An arginine, long-armed and positively charged, stands on a helix of the target, a putative quinol monooxygenase from Pseudomonadota. Around it lie hydrophobic side chains, a glutamate and a stretch of β-strand. The binder is a nanobody of 122 residues. Every structure and outcome here is a computer prediction, not a measurement.

The target sequence: MKNFAVVATIKIELGDRAEYVSALQAHALRCSETEPGTLEFRILVPQDDPNTVMLYELYSSAEAFQAHLEGASIAQMRAETSRFKTNLSGIICEQAN

The starting nanobody: QVQLQESGGGLVQAGGSLRLSCAASGTEQSISEIGWYRQAPGKERELVASINKKGRIYYADSVKGRFTISRDNAKNTVYLQMNSLKPEDTAVYYCAVEYLYNKGRILLEEYWGQGTQVTVSS

Residues are numbered sequentially along each chain, not by an antibody scheme. Changes are always in the binder, and each mutant is made from and compared with the best design so far. At first that is the starting nanobody, which cannot be placed reliably on the target.

## Positions 98 and 108

Should I worry that E98D/L108I might wreck binding?

No, predicted binding stays about the same. Both changes are conservative ones in CDR3, shortening an acid and moving the branch of a hydrophobic side chain. The binder's placement remains uncertain, and the starting design stays.

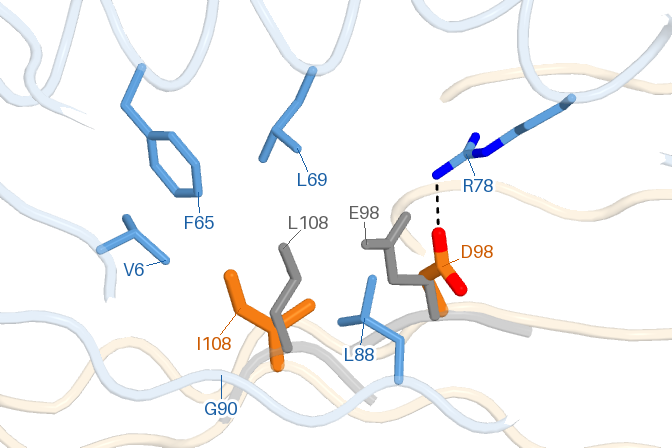
E98D/L108I near target F65, R78 and L88, with old side chains gray, new ones orange and target residues blue. Each close-up shows one of several predicted models, with close polar atoms joined by dashes; only those that persist from model to model count as bonds in the text.

## Positions 105 and 106

What would you expect from R105N/I106V?

Essentially no change in predicted binding. These CDR3 residues do acquire contacts: N105 grazes the target's I91, and V106 rests against the target's I92 and forms a backbone-to-backbone hydrogen bond with it. That is how a loop pairs with a strand, but it brings no gain here, and neither change is kept.

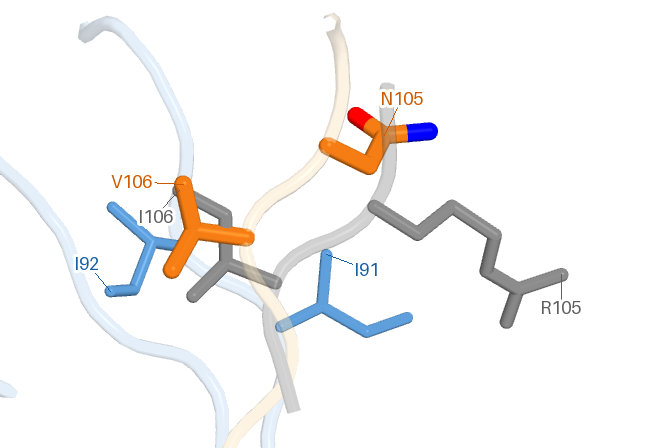
R105N/I106V beside target I91 and I92.

## Positions 58 and 108

Does Y58G/L108E help or hurt?

It hurts predicted binding. CDR2 loses an aromatic ring, and CDR3 trades a hydrophobic side chain for an acid. Neither version has a dependable position on the target, so contacts cannot explain the decline. The pair is dropped.

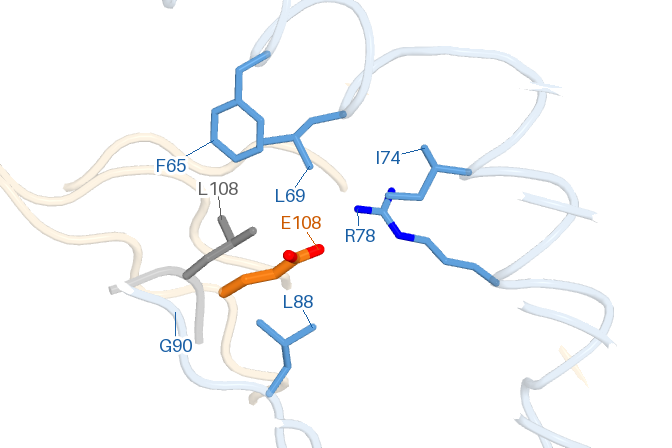
L108E near target F65, L69, L88 and G90.

## Positions 100 and 109

What's the verdict on L100P/E109D?

Unfavorable, with weaker binding predicted, so the starting design stays. Proline restricts the CDR3 backbone and removes a hydrogen-bond donor, while aspartate shortens an acid's reach. Either might matter, but there is no reliable complex to judge from.

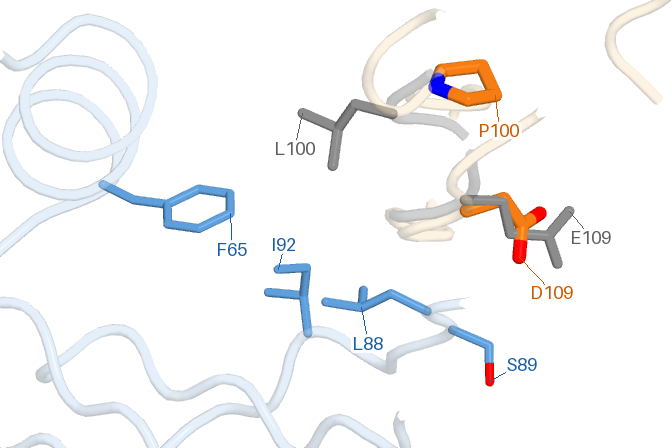
L100P/E109D near target F65, L88, S89 and I92.

## Positions 53 and 56

After K53H/R56F, does the binder attach better than before?

No, it is predicted to attach less well. CDR2 exchanges long, positively charged side chains for rings. The binder still finds no settled placement, so the cause is unclear, and both changes are discarded.

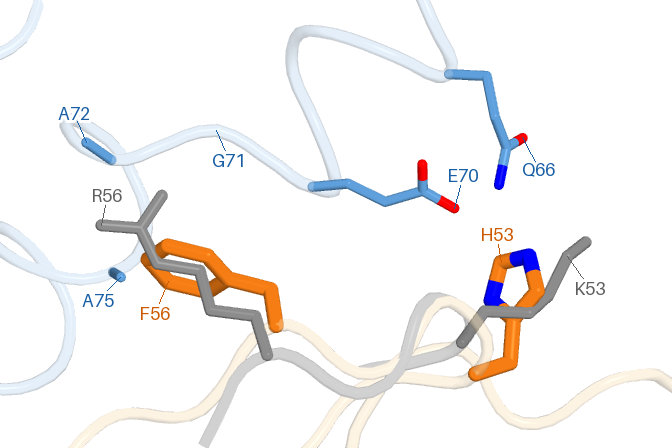
K53H/R56F near target Q66, E70 and A72.

## Positions 52 and 108

Is there reason to fear that N52D/L108T spoils binding?

Yes, binding is predicted to worsen. The mutant adds a negative charge to CDR2 and puts a smaller, more polar residue in CDR3. No trustworthy contacts show which is responsible, and neither is kept.

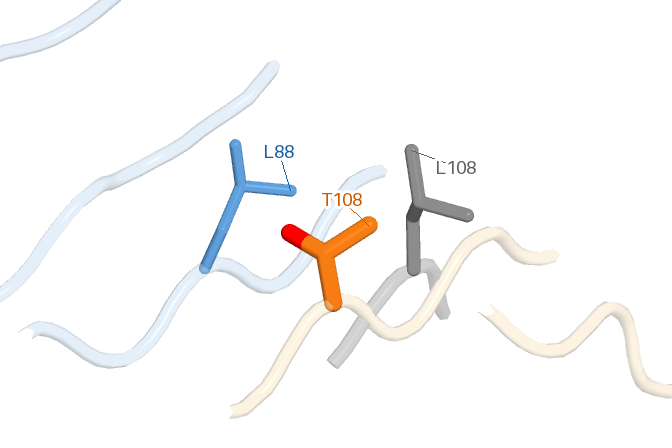
L108T near target L88, with the old binder laid onto the new pose.

## Positions 105 and 108

If you tried R105Q/L108F, what would you anticipate?

Much the same predicted binding. CDR3 loses a positive charge and gains an aromatic ring, yet how it meets the target remains unresolved. The starting design stands.

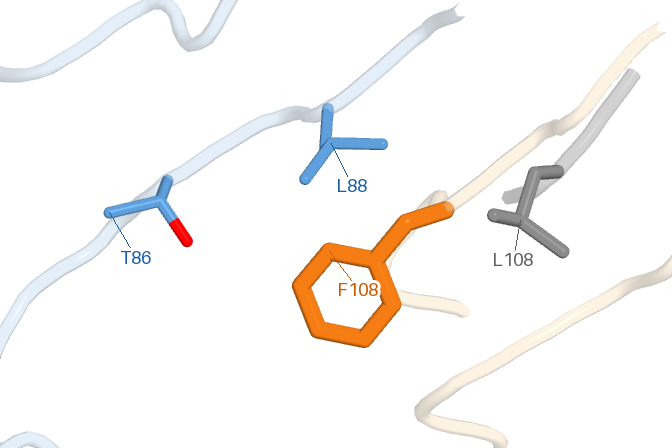
L108F near target T86 and L88, with the old binder laid onto the new pose.

## Positions 100 and 108

Is L100N/L108V a help or a hindrance?

A hindrance, by prediction. One CDR3 leucine becomes polar and the other shrinks. Less hydrophobic surface could be the reason, though no reliable contacts support that guess. The mutant is set aside.

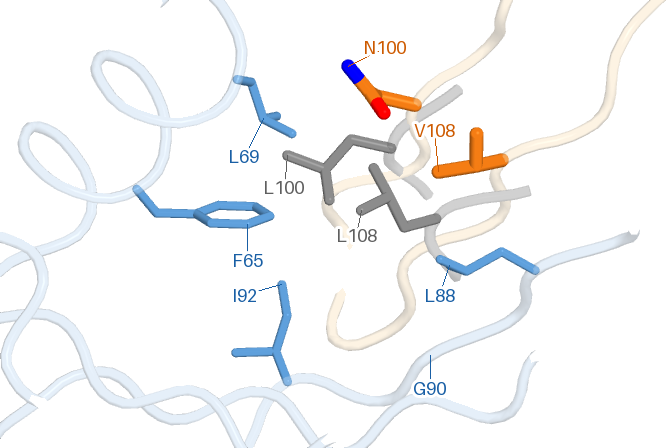
L100N/L108V near target F65, L69, L88 and I92.

## Positions 33 and 106

How does E33R/I106V fare?

It is neutral, with predicted binding about unchanged. In CDR3, V106 again lies against the target's I92. In CDR1, R33 meets the target's R78, bringing like charges together, which may offset any benefit from the contact. Neither change carries forward.

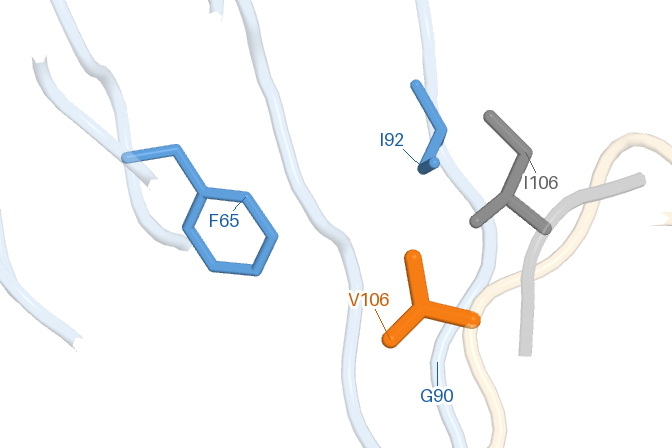
I106V near target F65, G90 and I92.

## Positions 106 and 107

Could you say whether I106G/L107T makes the binder attach better?

Yes, it is predicted to attach far better, and it becomes the best design so far. The previously uncertain placement gives way to a defined one. In CDR3, G106 forms a backbone-to-backbone hydrogen bond with the target's I92, while T107 only brushes the target's G90, I91 and I92.

Valine at 106 can make the same bond without any gain, so the bond alone is an unlikely explanation. Glycine's flexibility and the reduced bulk of both residues may let the loop settle along the strand, but the credit belongs to the pair.

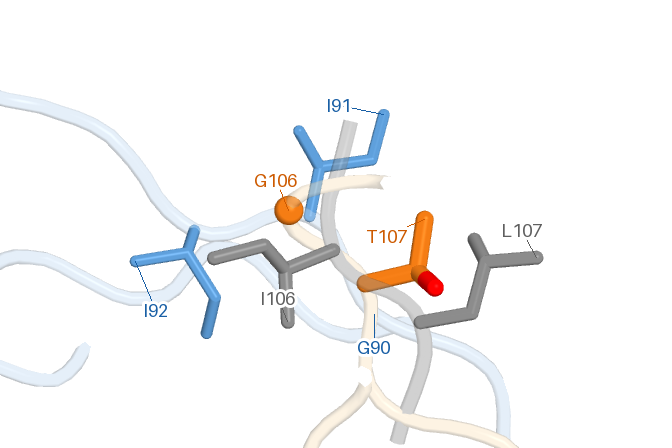
I106G/L107T beside target G90, I91 and I92.

## Positions 56 and 99

Should I be concerned that R56K/Y99E might damage binding?

No, it seems to leave predicted binding alone. In CDR2, R56 hydrogen-bonds to the backbone of the target's E70 and touches its A72, whereas lysine merely skims the target's G71 and A72. In CDR3, Y99 nestles among the target's L69, I74, R78 and L88. Glutamate retains L69 and L88, loses I74 and forms a salt bridge with R78. Gains and losses may cancel, and the changes are not kept.

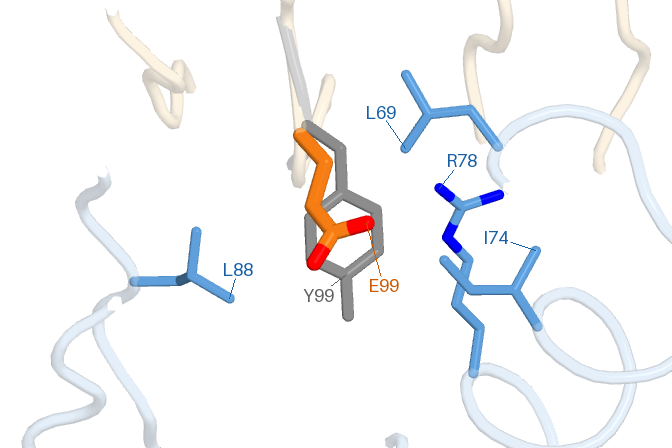
Y99E among target L69, I74, R78 and L88.

## Positions 33 and 101

What outcome would you expect for E33I/Y101I?

An improvement in predicted binding, making this the best design so far. In CDR1, E33 has a salt bridge with the target's R78. Isoleucine gives that up but still lies against the arginine, and the binder's S50 gains a hydrogen bond to it. In CDR3, Y101 touches the target's F4, F65 and I92, while isoleucine keeps only F65.

The binder's L47 also loses contact with the target's A79, and its N52 loses a hydrogen bond to the backbone of the target's E70. The contacts do not readily explain the gain, though R78 may be adequately served by the serine and the binder's E98.

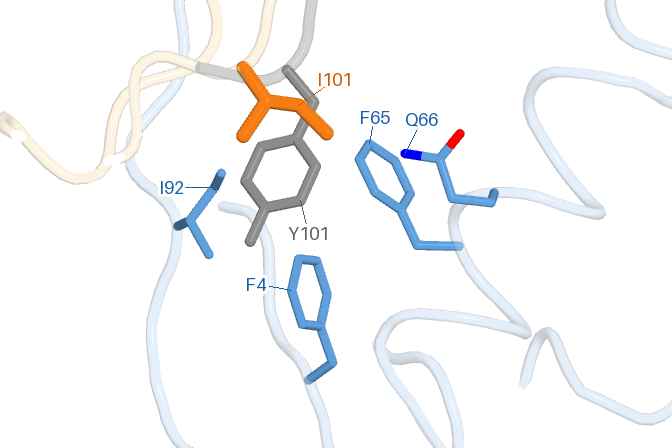
Y101I near target F4, F65 and I92.

## Positions 98 and 110

Does E98L/E110N help or hurt?

It hurts, with a large predicted loss, and is rejected. Both changes are in CDR3. E98 forms a salt bridge with the target's R78, whereas leucine makes only glancing contact with that arginine and the target's L69 and L88. N110 keeps E110's contacts with the target's N87 and L88 and adds a backbone-to-backbone bond with L88.

Elsewhere, the binder's S50 lets go of R78, and its L108 leaves the target's F65. Depriving the arginine of its polar partners is a plausible cause, although E98L is not tested alone.

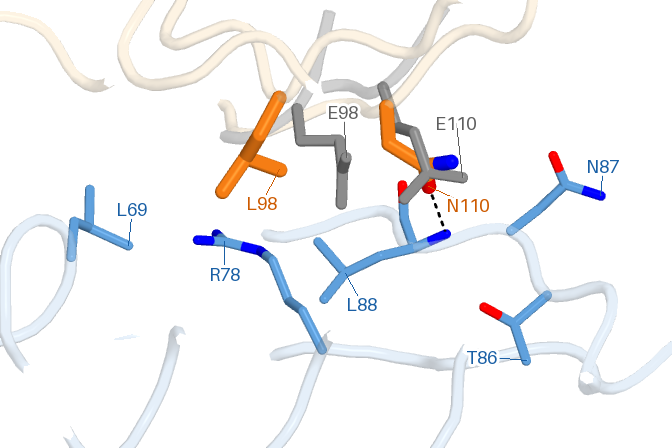
E98L/E110N near target R78, N87 and L88.

## Positions 54 and 106

What's the verdict on K54R/G106M?

Very unfavorable, with far weaker binding predicted, so neither change stays. In CDR2, R54 preserves the lysine's salt bridge with the target's E70. In CDR3, M106 keeps the backbone bond to the target's I92 and adds side-chain contact.

The losses appear elsewhere. The binder's Y99 parts from the target's L69 and I74, and its S50 from R78, although its L47 regains the target's A79. Bulk at 106 may shift the loop, which would fit the poor showing of designs with isoleucine or valine there, but K54R could contribute.

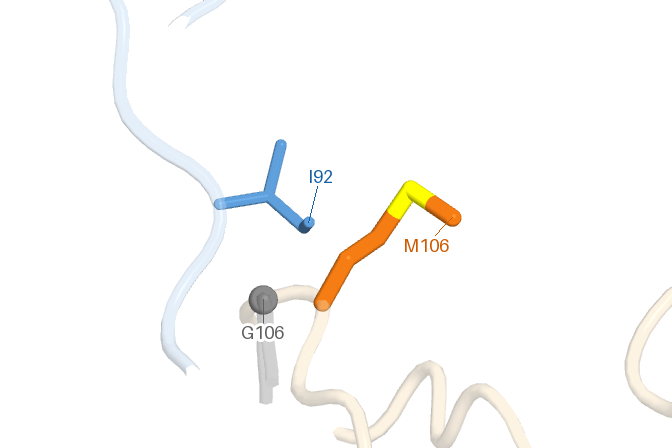
G106M beside target I92.

## Positions 52 and 54

With N52T/K54L, does the binder hold the target better?

Yes, far better in the prediction, and this is now the best design so far. Both CDR2 residues face the target's E70. N52 simply lies against it, while threonine adds a hydrogen bond. L54 gives up the lysine's salt bridge but stays in contact and hydrogen-bonds to E70 through its own backbone. The binder's L47 also returns to the target's A79.

Short, well-placed hydrogen bonds may hold this glutamate more firmly than a flexible lysine does, though the changes cannot be credited separately.

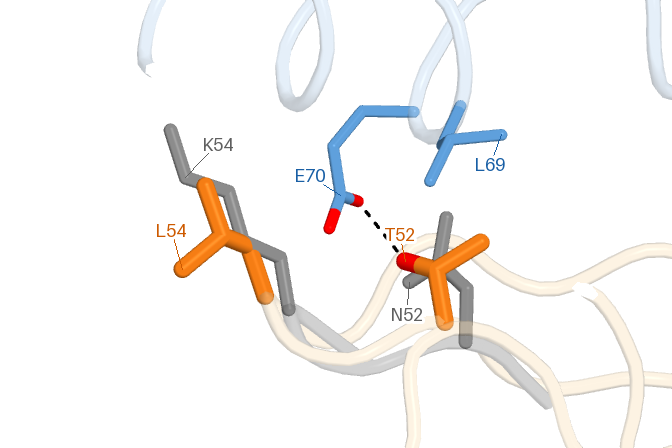
N52T/K54L near target L69 and E70.

## Positions 53 and 108

Should I worry that K53F/L108R might wreck binding?

Yes, binding is predicted to worsen sharply, and the mutant is discarded. In CDR2, residue 53 hardly reaches the target's Q66 and E70 as either lysine or phenylalanine. In CDR3, L108 sits against the target's F65, L88 and G90, pairing backbones with G90. Arginine keeps these contacts and adds a salt bridge with the target's E57, but it brings positive charge close to the target's R78.

The binder's S50 loses R78 and its Y99 loses the target's L69 and I74, despite new contacts from its L100 and E110. A charge in this hydrophobic patch is the likelier culprit, consistent with the decline of the mutant carrying L108E.

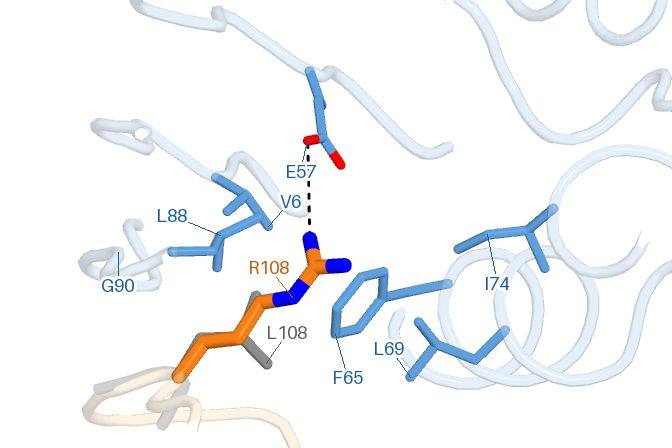
L108R among target E57, F65, L88 and G90.

## Positions 58 and 108 again

What would you anticipate from Y58N/L108I?

Essentially no change in predicted binding, and neither change is kept. In CDR2, Y58 rests on the target's A79, whereas asparagine only grazes the target's A75. In CDR3, I108 retains the target's F65 and the backbone bond to G90, exchanging L88 for V6 and I92. The patch seems to accept either hydrophobic shape.

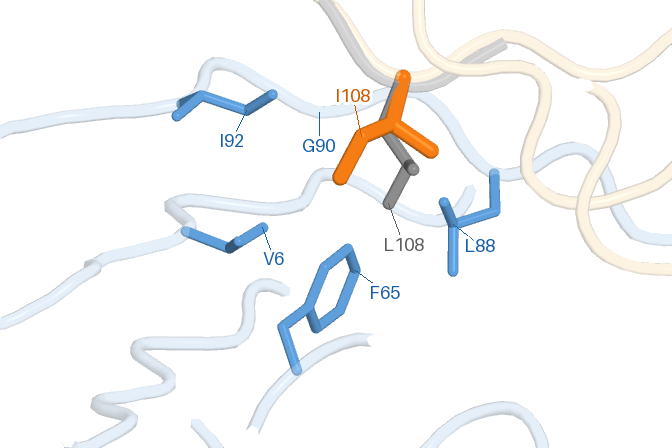
L108I among target V6, F65, L88, G90 and I92.

## Positions 32 and 108

Does S32E/L108I help or hurt?

Neither, as predicted binding holds about level. In CDR1, S32 is at the fringe of the target's Q66 and L69. Glutamate makes fuller contact with L69 but approaches the like-charged E70 of the target. I108 repeats its shift toward the target's V6 and I92, and the binder's E98 gains packing against the target's R78. Repulsion may cancel the added contact, and the pair is not adopted.

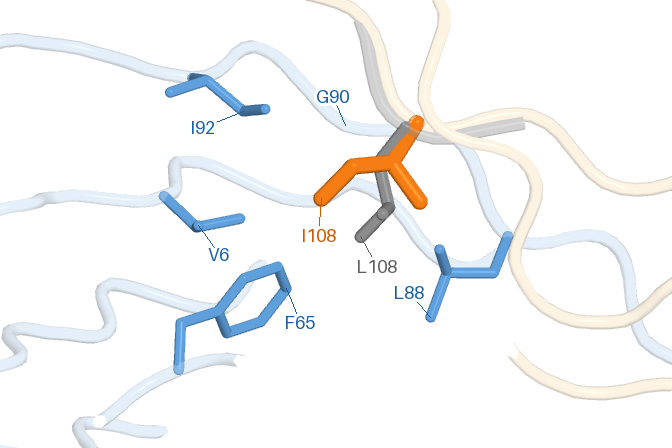
L108I near target V6, F65, G90 and I92.

## Positions 32 and 56

How does S32E/R56N turn out?

Neutral, with predicted binding about unchanged. E32 in CDR1 now hydrogen-bonds to the target's Q66 and touches its L69, still close to the negative charge of its E70. In CDR2, N56 bonds to E70 itself, replacing the arginine's bond to that residue's backbone. The binder's I33 gains contact with L69, and its E98 packs against the target's R78. The extra contacts yield no net benefit, so the changes are left out.

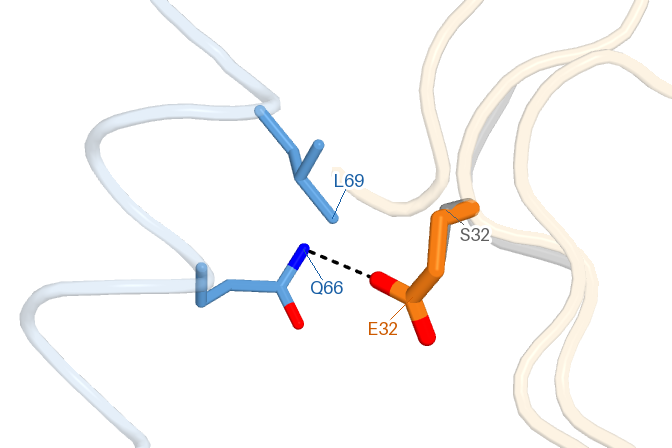
S32E beside target Q66 and L69.

## What this target asks of a binder

The best design overall carries E33I/N52T/K54L/Y101I/I106G/L107T. It is predicted to bind far better than the start, with a confidently modelled interface.

Its sequence: QVQLQESGGGLVQAGGSLRLSCAASGTEQSISIIGWYRQAPGKERELVASITKLGRIYYADSVKGRFTISRDNAKNTVYLQMNSLKPEDTAVYYCAVEYLINKGRGTLEEYWGQGTQVTVSS

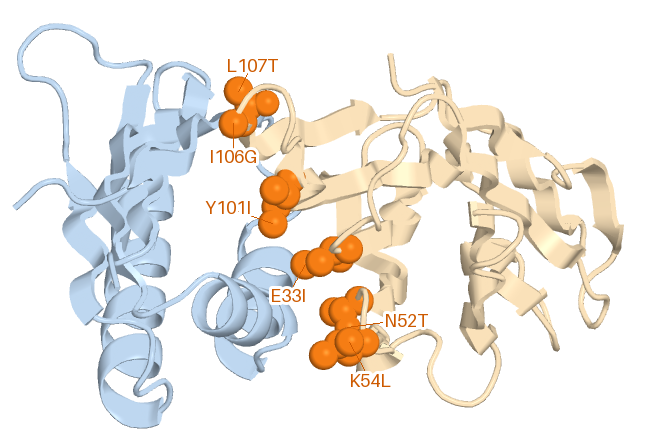
The final complex, with the target pale blue, the binder pale orange and side chains that differ from the start as orange spheres.

The predictions favor a CDR3 that pairs with the target's strand, binder G106 with I92 and binder L108 with G90. Glycine at 106 alongside threonine at 107 does best. Position 108 suits leucine or isoleucine against the target's F65. The binder's I101 also covers F65 and I92, and its Y99 covers the target's L69, I74 and L88, though a mutant with glutamate at 99 holds level.

For the target's R78, the favored arrangement is an acid at binder position 98, a hydroxyl at 50 and hydrophobic support from I33 and L47. For the target's E70, it is hydrogen bonds from the binder's T52, the backbone of L54 and a polar residue at 56. Beyond these, the binder's unchanged framework residues Y37, E44 and R45 meet the target's loop from S82 to F84.

The predictions argue against bulk at 106, charge at 108 and a hydrophobic replacement for the acid at 98, with the caution that each is seen alongside another change. An added salt bridge is no guarantee of better predicted binding, and both the gain from E33I/Y101I and that from N52T/K54L come with giving one up.